# Minibinder variants against a histidine phosphatase family protein

The target is a histidine phosphatase family protein: MSSTSGPELWVVRHGETEWSRDGKHTSTTDLPLTDVGEAAARGLGPRLAEVEFDLVLTSPRRRARRTAELAGFAEAEVDEDLVEWAYGDYEGVTTAEIRESVPGWTVWTHPTPGGESADEVSARLDRVVARTREHGRALVFAHGHSLRVLTARWLEQSAAEGRFFRLDTSTVSVLGFEREHPALLRWNS

The starting binder is: MREYTPEEYERRDRIFMEILKRRARERGLDPDDISGLYRVFNMRELFRFDPEFREAWERGEPPR

Modelled complex:
Amino acid sequence: MSSTSGPELWVVRHGETEWSRDGKHTSTTDLPLTDVGEAAARGLGPRLAEVEFDLVLTSPRRRARRTAELAGFAEAEVDEDLVEWAYGDYEGVTTAEIRESVPGWTVWTHPTPGGESADEVSARLDRVVARTREHGRALVFAHGHSLRVLTARWLEQSAAEGRFFRLDTSTVSVLGFEREHPALLRWNS
Amino acid sequence: MREYTPEEYERRDRIFMEILKRRARERGLDPDDISGLYRVFNMRELFRFDPEFREAWERGEPPR
Repeated sequence: MSSTSGPELWVVRHGETEWSRDGKHTSTTDLPLTDVGEAAARGLGPRLAEVEFDLVLTSPRRRARRTAELAGFAEAEVDEDLVEWAYGDYEGVTTAEIRESVPGWTVWTHPTPGGESADEVSARLDRVVARTREHGRALVFAHGHSLRVLTARWLEQSAAEGRFFRLDTSTVSVLGFEREHPALLRWNS
Repeated sequence: MREYTPEEYERRDRIFMEILKRRARERGLDPDDISGLYRVFNMRELFRFDPEFREAWERGEPPR
């Protein structure tokens, strides 16, 4: 474990829900964790036990707050900017189902009708980047696409570059710096 | 930070629950009120400061 050379941002994608298990886009539908998701979230406690955080944030969604609670961070502060990409018409729909109508669809390359644009997601997550960089070490609990965009933005890349950062539930990833340059320190652990 | 397989995490979760229930009984709390137990016990502090818990977690076996 090397000493930090600048601010660090630790990110956790919430534990499994029925829709994350089934590949359904989940933003505003406030699903609970599955039993598997709860167990994995509890396992985050020991994994994070010896790291000190100056700031701990969570998405307002129950699945993120519950993950934080089970991991031992029940006092995580809600930050509304950490919500998942709003999928609009695609809420509760899998990529395979969307592709029946829109060949080659991805959130990175196509609209989410009635949902958020990449620019809107980028703008709110830029506020999170700015906020977390004011602290030595921050921890956030949030969602798959939002954390991938947060990562791209930390690395000074467009939201579309989030496509490179595949992220599983209940994983821990670490963003930071190498000298003066933002860097990905650990991913999808 | 150590990473385990899902099976290894499920086994360790059972160890969590066994120890939490015992600690609940020691404090006069209801060991079957699972939600309530997670409001009282900080999982990070148990791992850091409860040697029985830490040892059982690291071994992947129930407490002796």

All structures and effects described here are predictions from modelling, and none has been checked by experiment.

## Glu10Ala/Phe16Met/Ser35Asp

With Glu10Ala/Phe16Met/Ser35Asp, predicted binding is stronger than for the starting binder. Ser35, in binder helix 2, has no steady contact, whereas Asp35 forms a salt bridge with target Arg66, despite the like charge of target Glu38 nearby. In helix 1, Met16 keeps the phenylalanine's packing against target Arg42 but loses Pro46, and neither residue at position 10 engages the target. Binder Tyr9 also leaves target Gly43. The salt bridge is a plausible source of the gain, though it is not isolated. This design becomes the incumbent.

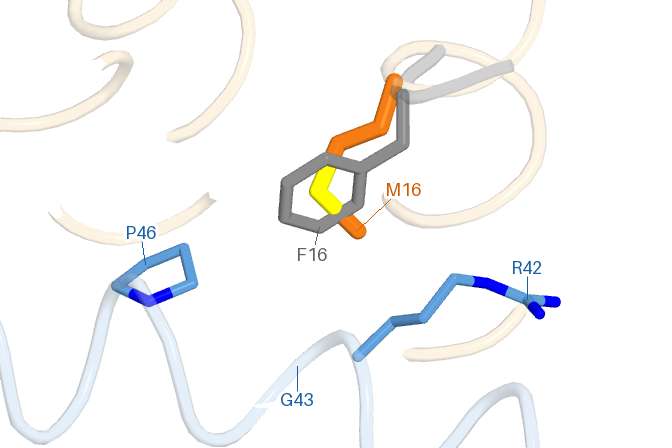
Phe16Met, with the old side chain in gray, the new one in orange, and target Arg42, Gly43 and Pro46 in blue. Only one of the repeated predictions is pictured each time, with dashes for its possible hydrogen bonds; the description keeps to bonds found in a majority of the models.

## Phe47Leu

Phe47Leu makes predicted binding much weaker. In the incumbent, this helix 3 ring lies against target Pro46 and Ala49; with leucine, the binder cannot be placed reliably. Leucine is still hydrophobic, so the ring's size or flat face probably matters. Phe47 stays.

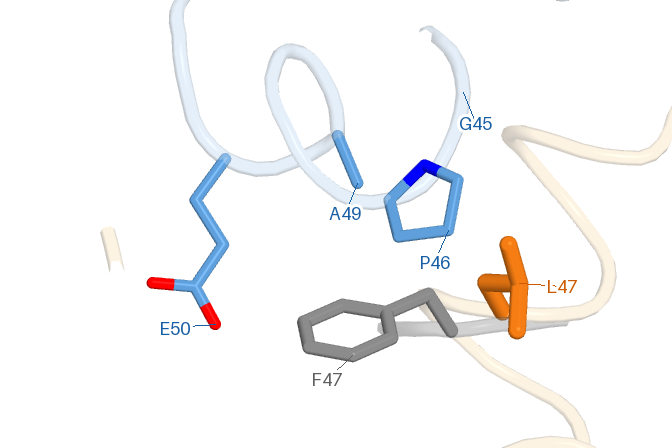
Phe47Leu beside target Gly45, Pro46, Ala49 and Glu50.

## Asp13Gly/Tyr38Phe

Predicted binding is far weaker for Asp13Gly/Tyr38Phe. Binder Asp13, in helix 1, touches target Ala39 and pairs with Arg42, while binder Tyr38, in helix 2, hydrogen-bonds to that arginine and packs against it and target Leu70. The mutations remove both polar groups, and glycine may also loosen the helix. No dependable complex emerges, and the effects cannot be separated. Neither mutation is kept.

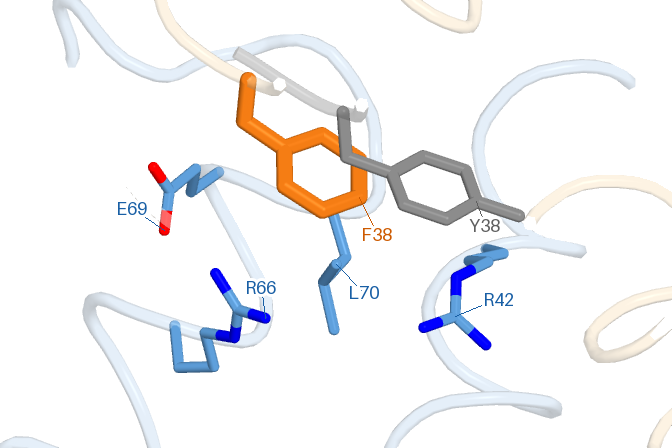
Tyr38Phe with target Arg42, Arg66, Glu69 and Leu70.

## Met1Asp/Asp13Trp/Met16His

Met1Asp/Asp13Trp/Met16His gives much weaker predicted binding. The incumbent's Met1 rests on target Arg47, Val172 and Arg186, and its Asp13 and Met16 both meet target Arg42. Tryptophan cannot replace the salt bridge, and both methionines give way to more polar residues. Any of these changes could contribute, but the docking is too uncertain to say which. The incumbent stands.

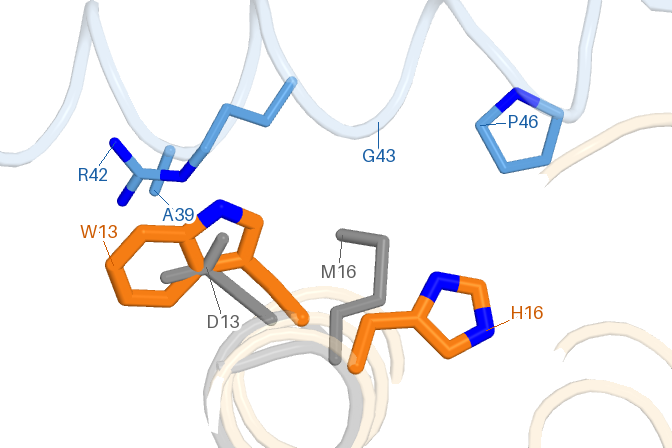
Asp13Trp and Met16His laid onto the incumbent's pose, near target Ala39, Arg42, Gly43 and Pro46.

## Arg44Trp

For Arg44Trp, predicted binding is far weaker. Binder Arg44, in helix 3, packs along target Gly45, Ala49 and Phe73 without forming a salt bridge. A rigid indole may be unable to follow that surface as a long, flexible side chain does. The design has no well-defined binding mode and is dropped.

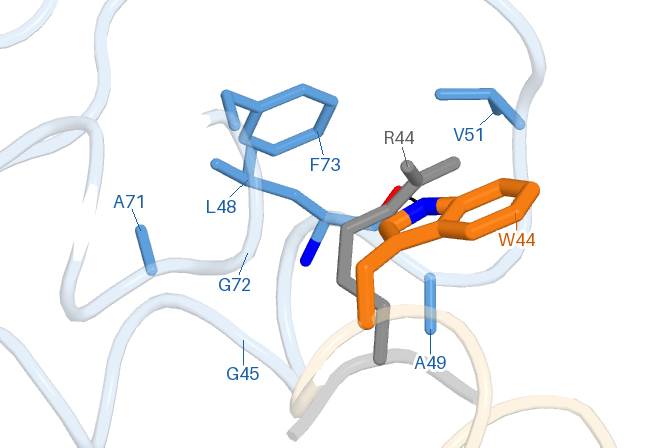
Arg44Trp among target residues including Gly45, Ala49, Gly72 and Phe73.

## Tyr38Glu/Arg44Tyr

The pair Tyr38Glu/Arg44Tyr leaves predicted binding much weaker. Glutamate puts a charge where binder Tyr38 covers target Leu70, and tyrosine puts a ring where binder Arg44 follows target Gly45, Ala49 and Phe73. Either could be costly, but there is no trustworthy structure to inspect. The incumbent is unchanged.

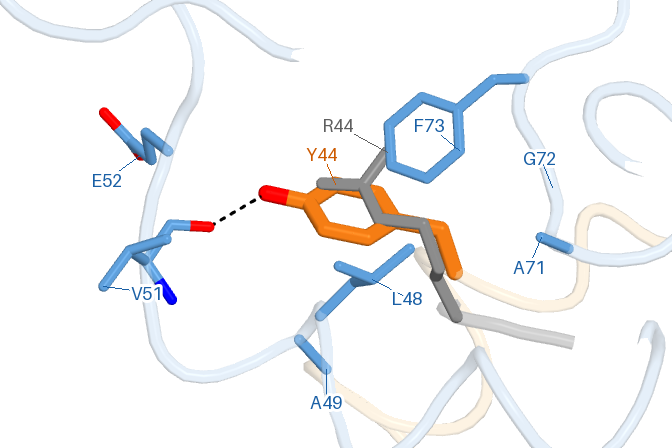
Arg44Tyr near target residues including Ala49, Glu52, Gly72 and Phe73.

## Tyr38Leu

Tyr38Leu makes predicted binding much stronger. Leucine gives up the tyrosine's hydrogen bond and packing with target Arg42 but stays on target Leu70. Other contacts appear: binder Met16 against target Pro46, binder Met43 against target Arg42, and binder Phe47 against target Glu50. The hydrogen bond therefore looks dispensable, and a smaller nonpolar side chain may let the surrounding helices settle closer. This is the new incumbent.

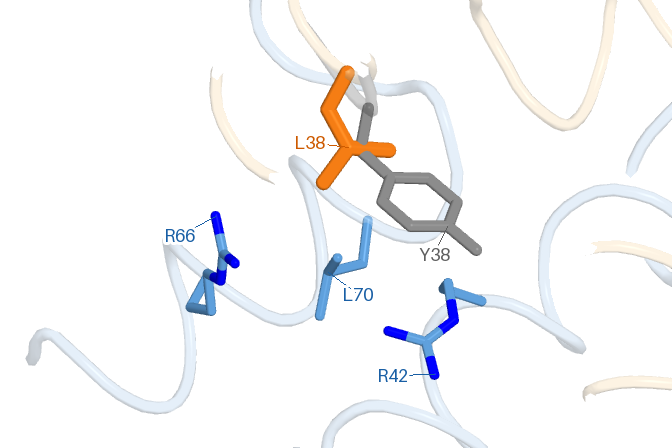
Tyr38Leu with target Arg42, Arg66 and Leu70.

## Arg44Glu

With Arg44Glu, predicted binding is far weaker. Binder Arg44 now reaches target Ala71 and Gly72 as well as Gly45, Ala49 and Phe73. Glutamate is shorter and reverses the charge near target Glu52, so lost packing and repulsion are both possible, although its actual placement is unresolved. Arginine is retained.

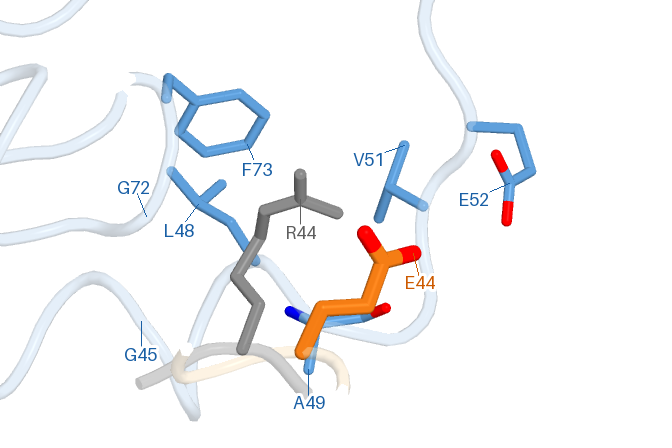
Arg44Glu laid onto the incumbent's pose, with target residues including Gly45, Ala49, Glu52 and Phe73.

## Phe47Leu on the Leu38 background

Tried on this incumbent, Phe47Leu again gives much weaker predicted binding. The ring here spans target Pro46, Ala49 and Glu50, and without it no convincing complex forms. The gain from binder Leu38 apparently cannot cover the loss, so Phe47 remains.

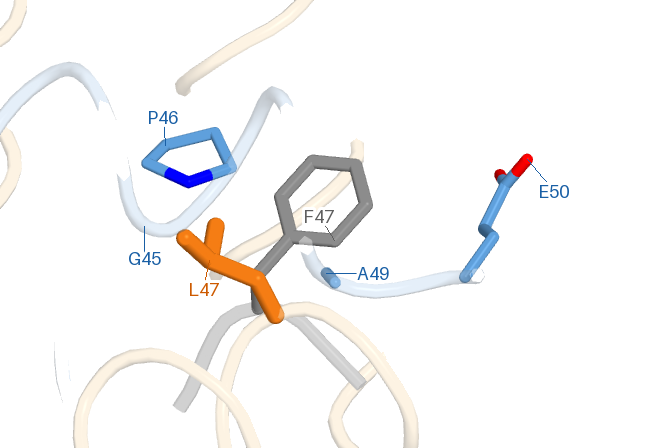
Phe47Leu facing target Gly45, Pro46, Ala49 and Glu50.

## Arg48Phe/Trp57Thr

Predicted binding for Arg48Phe/Trp57Thr is much weaker. Binder Arg48, in helix 3, touches target Ala49 and pairs with Glu52, while binder Trp57, in helix 4, covers target Gly43 and Pro46. Phenylalanine lacks the charge, and threonine is probably too small to cover the backbone that a glycine leaves exposed. The binder's position becomes uncertain, neither mutation can be singled out, and both are discarded.

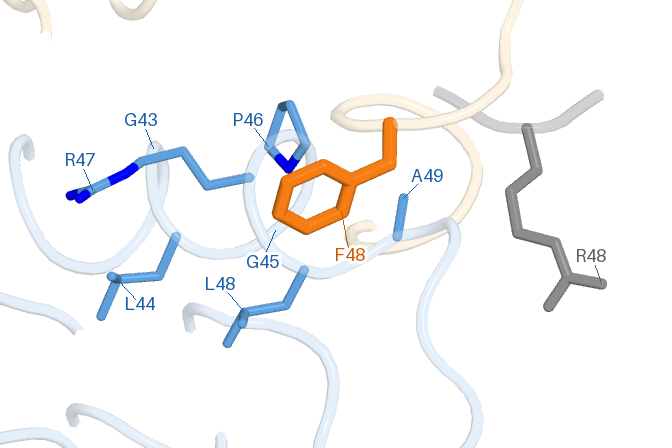
Arg48Phe laid onto the incumbent's pose, alongside target Gly43 through Ala49.

## Arg44Ile

Arg44Ile results in far weaker predicted binding. Short, branched isoleucine probably cannot stretch from target Gly45 and Ala49 to the Gly72–Phe73 loop, though the model offers no reliable geometry. Aromatic, acidic and aliphatic replacements have all fared poorly, suggesting a need for arginine's combination of reach and a polar, positive tip. The incumbent holds.

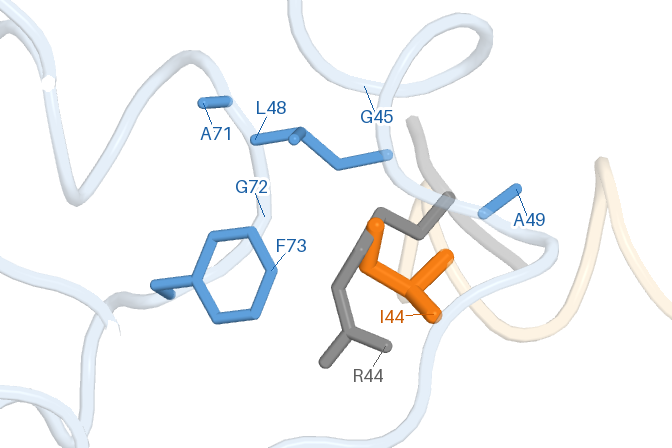
Arg44Ile with target Gly45, Leu48, Ala49, Ala71, Gly72 and Phe73.

## Arg2Gly/Met16Phe

With Arg2Gly/Met16Phe, predicted binding is stronger. In the binder's N-terminal loop, Arg2 has no lasting contact, and Gly2 only grazes target Asp168, Thr171, Asn188 and Ser189. Binder Met16 packs against target Arg42 and Pro46, yet the restored Phe16 holds no steady contact, so the mutated residues' own contacts explain little.

Their neighbours do shift. Binder Glu3 trades a hydrogen bond to target Ser189 for a salt bridge with target Arg47, binder Tyr4 packs against that arginine, and binder Tyr9 reaches target Ala40. Binder Met1 leaves target Val172 and Arg186. Glycine's flexibility may permit this rearrangement, but neither mutation is tested alone. Both carry forward.

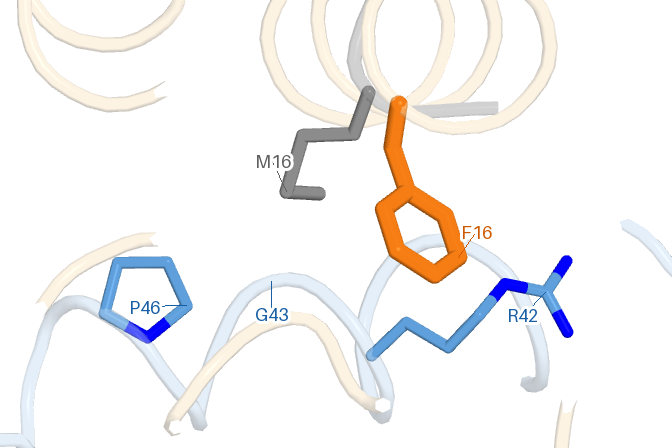
Met16Phe near target Arg42, Gly43 and Pro46.

## Asp13His

Asp13His makes predicted binding much weaker. Histidine is bulkier and mostly neutral, a poor substitute for a carboxylate that sits against target Ala39 and pairs with Arg42. The binder no longer finds a clear orientation. As a single mutation, this is the most direct evidence that Asp13 matters, probably through its salt bridge, and the aspartate stays.

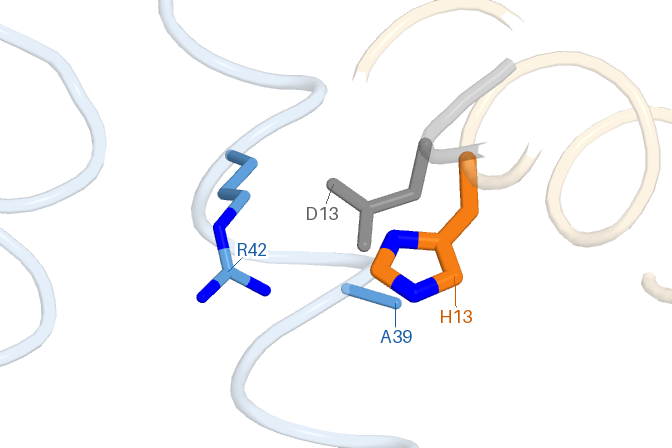
Asp13His beside target Ala39 and Arg42.

## Gly2Asp/Asp13Asn/Phe16Leu

For Gly2Asp/Asp13Asn/Phe16Leu, predicted binding is far weaker. Asparagine keeps roughly the shape of binder Asp13 but lacks its charge for target Arg42. Binder Asp2 could also repel target Asp168, while binder Phe16 has no steady contact to lose. The result fits the other position 13 variants, but combined mutations and an unresolved complex leave the cause open. The design is set aside.

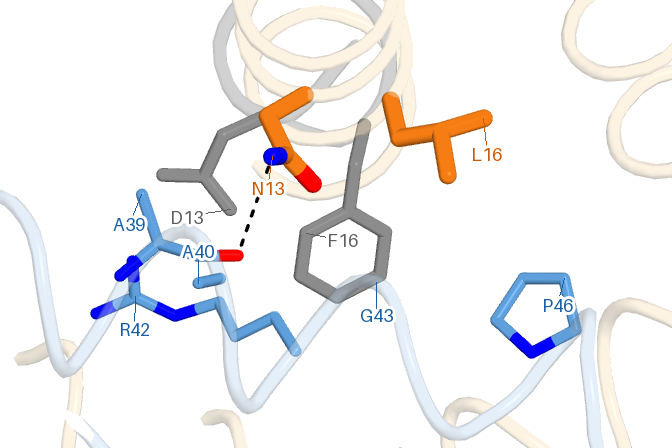
Asp13Asn and Phe16Leu with target Ala39, Ala40, Arg42, Gly43 and Pro46.

## Leu38Met

Leu38Met gives stronger predicted binding. In the current incumbent, Leu38 lies against target Arg42 and no longer against Leu70, whereas methionine reaches both. Its longer, unbranched chain seems to bridge them without tyrosine's bulk. The mutation is kept.

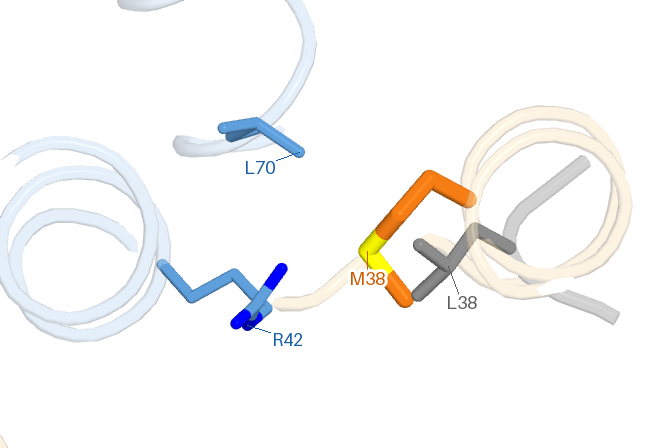
Leu38Met with target Arg42 and Leu70.

## Arg2Gly/Glu10Ala/Ser35Asp/Tyr38Met

The best design overall carries Arg2Gly/Glu10Ala/Ser35Asp/Tyr38Met relative to the start. Its predicted binding is much stronger than the starting binder's, and its interface is modelled with confidence.

Its sequence is: MGEYTPEEYARRDRIFMEILKRRARERGLDPDDIDGLMRVFNMRELFRFDPEFREAWERGEPPR

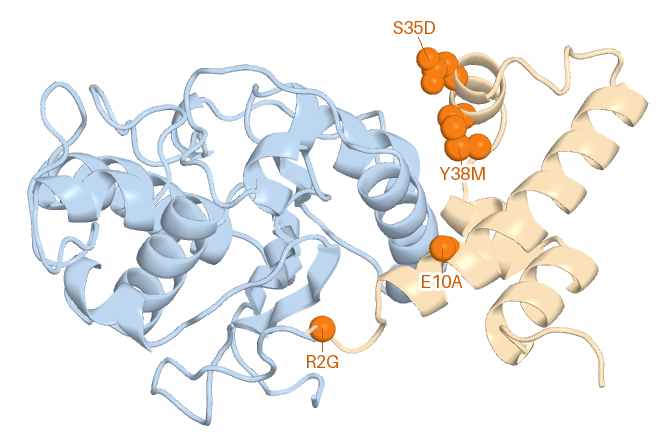
The final complex, with the target in pale blue, the binder in pale orange, and side chains that differ from the start as orange spheres.

The predictions favor a binder that surrounds target Arg42, with Asp13 supplying the countercharge and Met17, Met38 and Met43 packing against it. Binder position 38 does best with a flexible, nonpolar side chain that also reaches target Leu70. Binder Tyr9, Phe47 and Trp57 lay aromatic rings over the target helix around Gly43, Pro46 and Ala49, though only Phe47 is tested alone. Binder Arg44 spans from that helix to target Phe73 and hydrogen-bonds to the backbone of target Gly72.

Around this core, binder Glu3, Asp35 and Arg54 pair with target Arg47, Arg66 and Glu50, respectively, with their individual contributions untested. The predictions argue against removing the carboxylate at binder position 13, shrinking Phe47 to leucine, replacing Arg44, or giving up Arg48 and Trp57 together.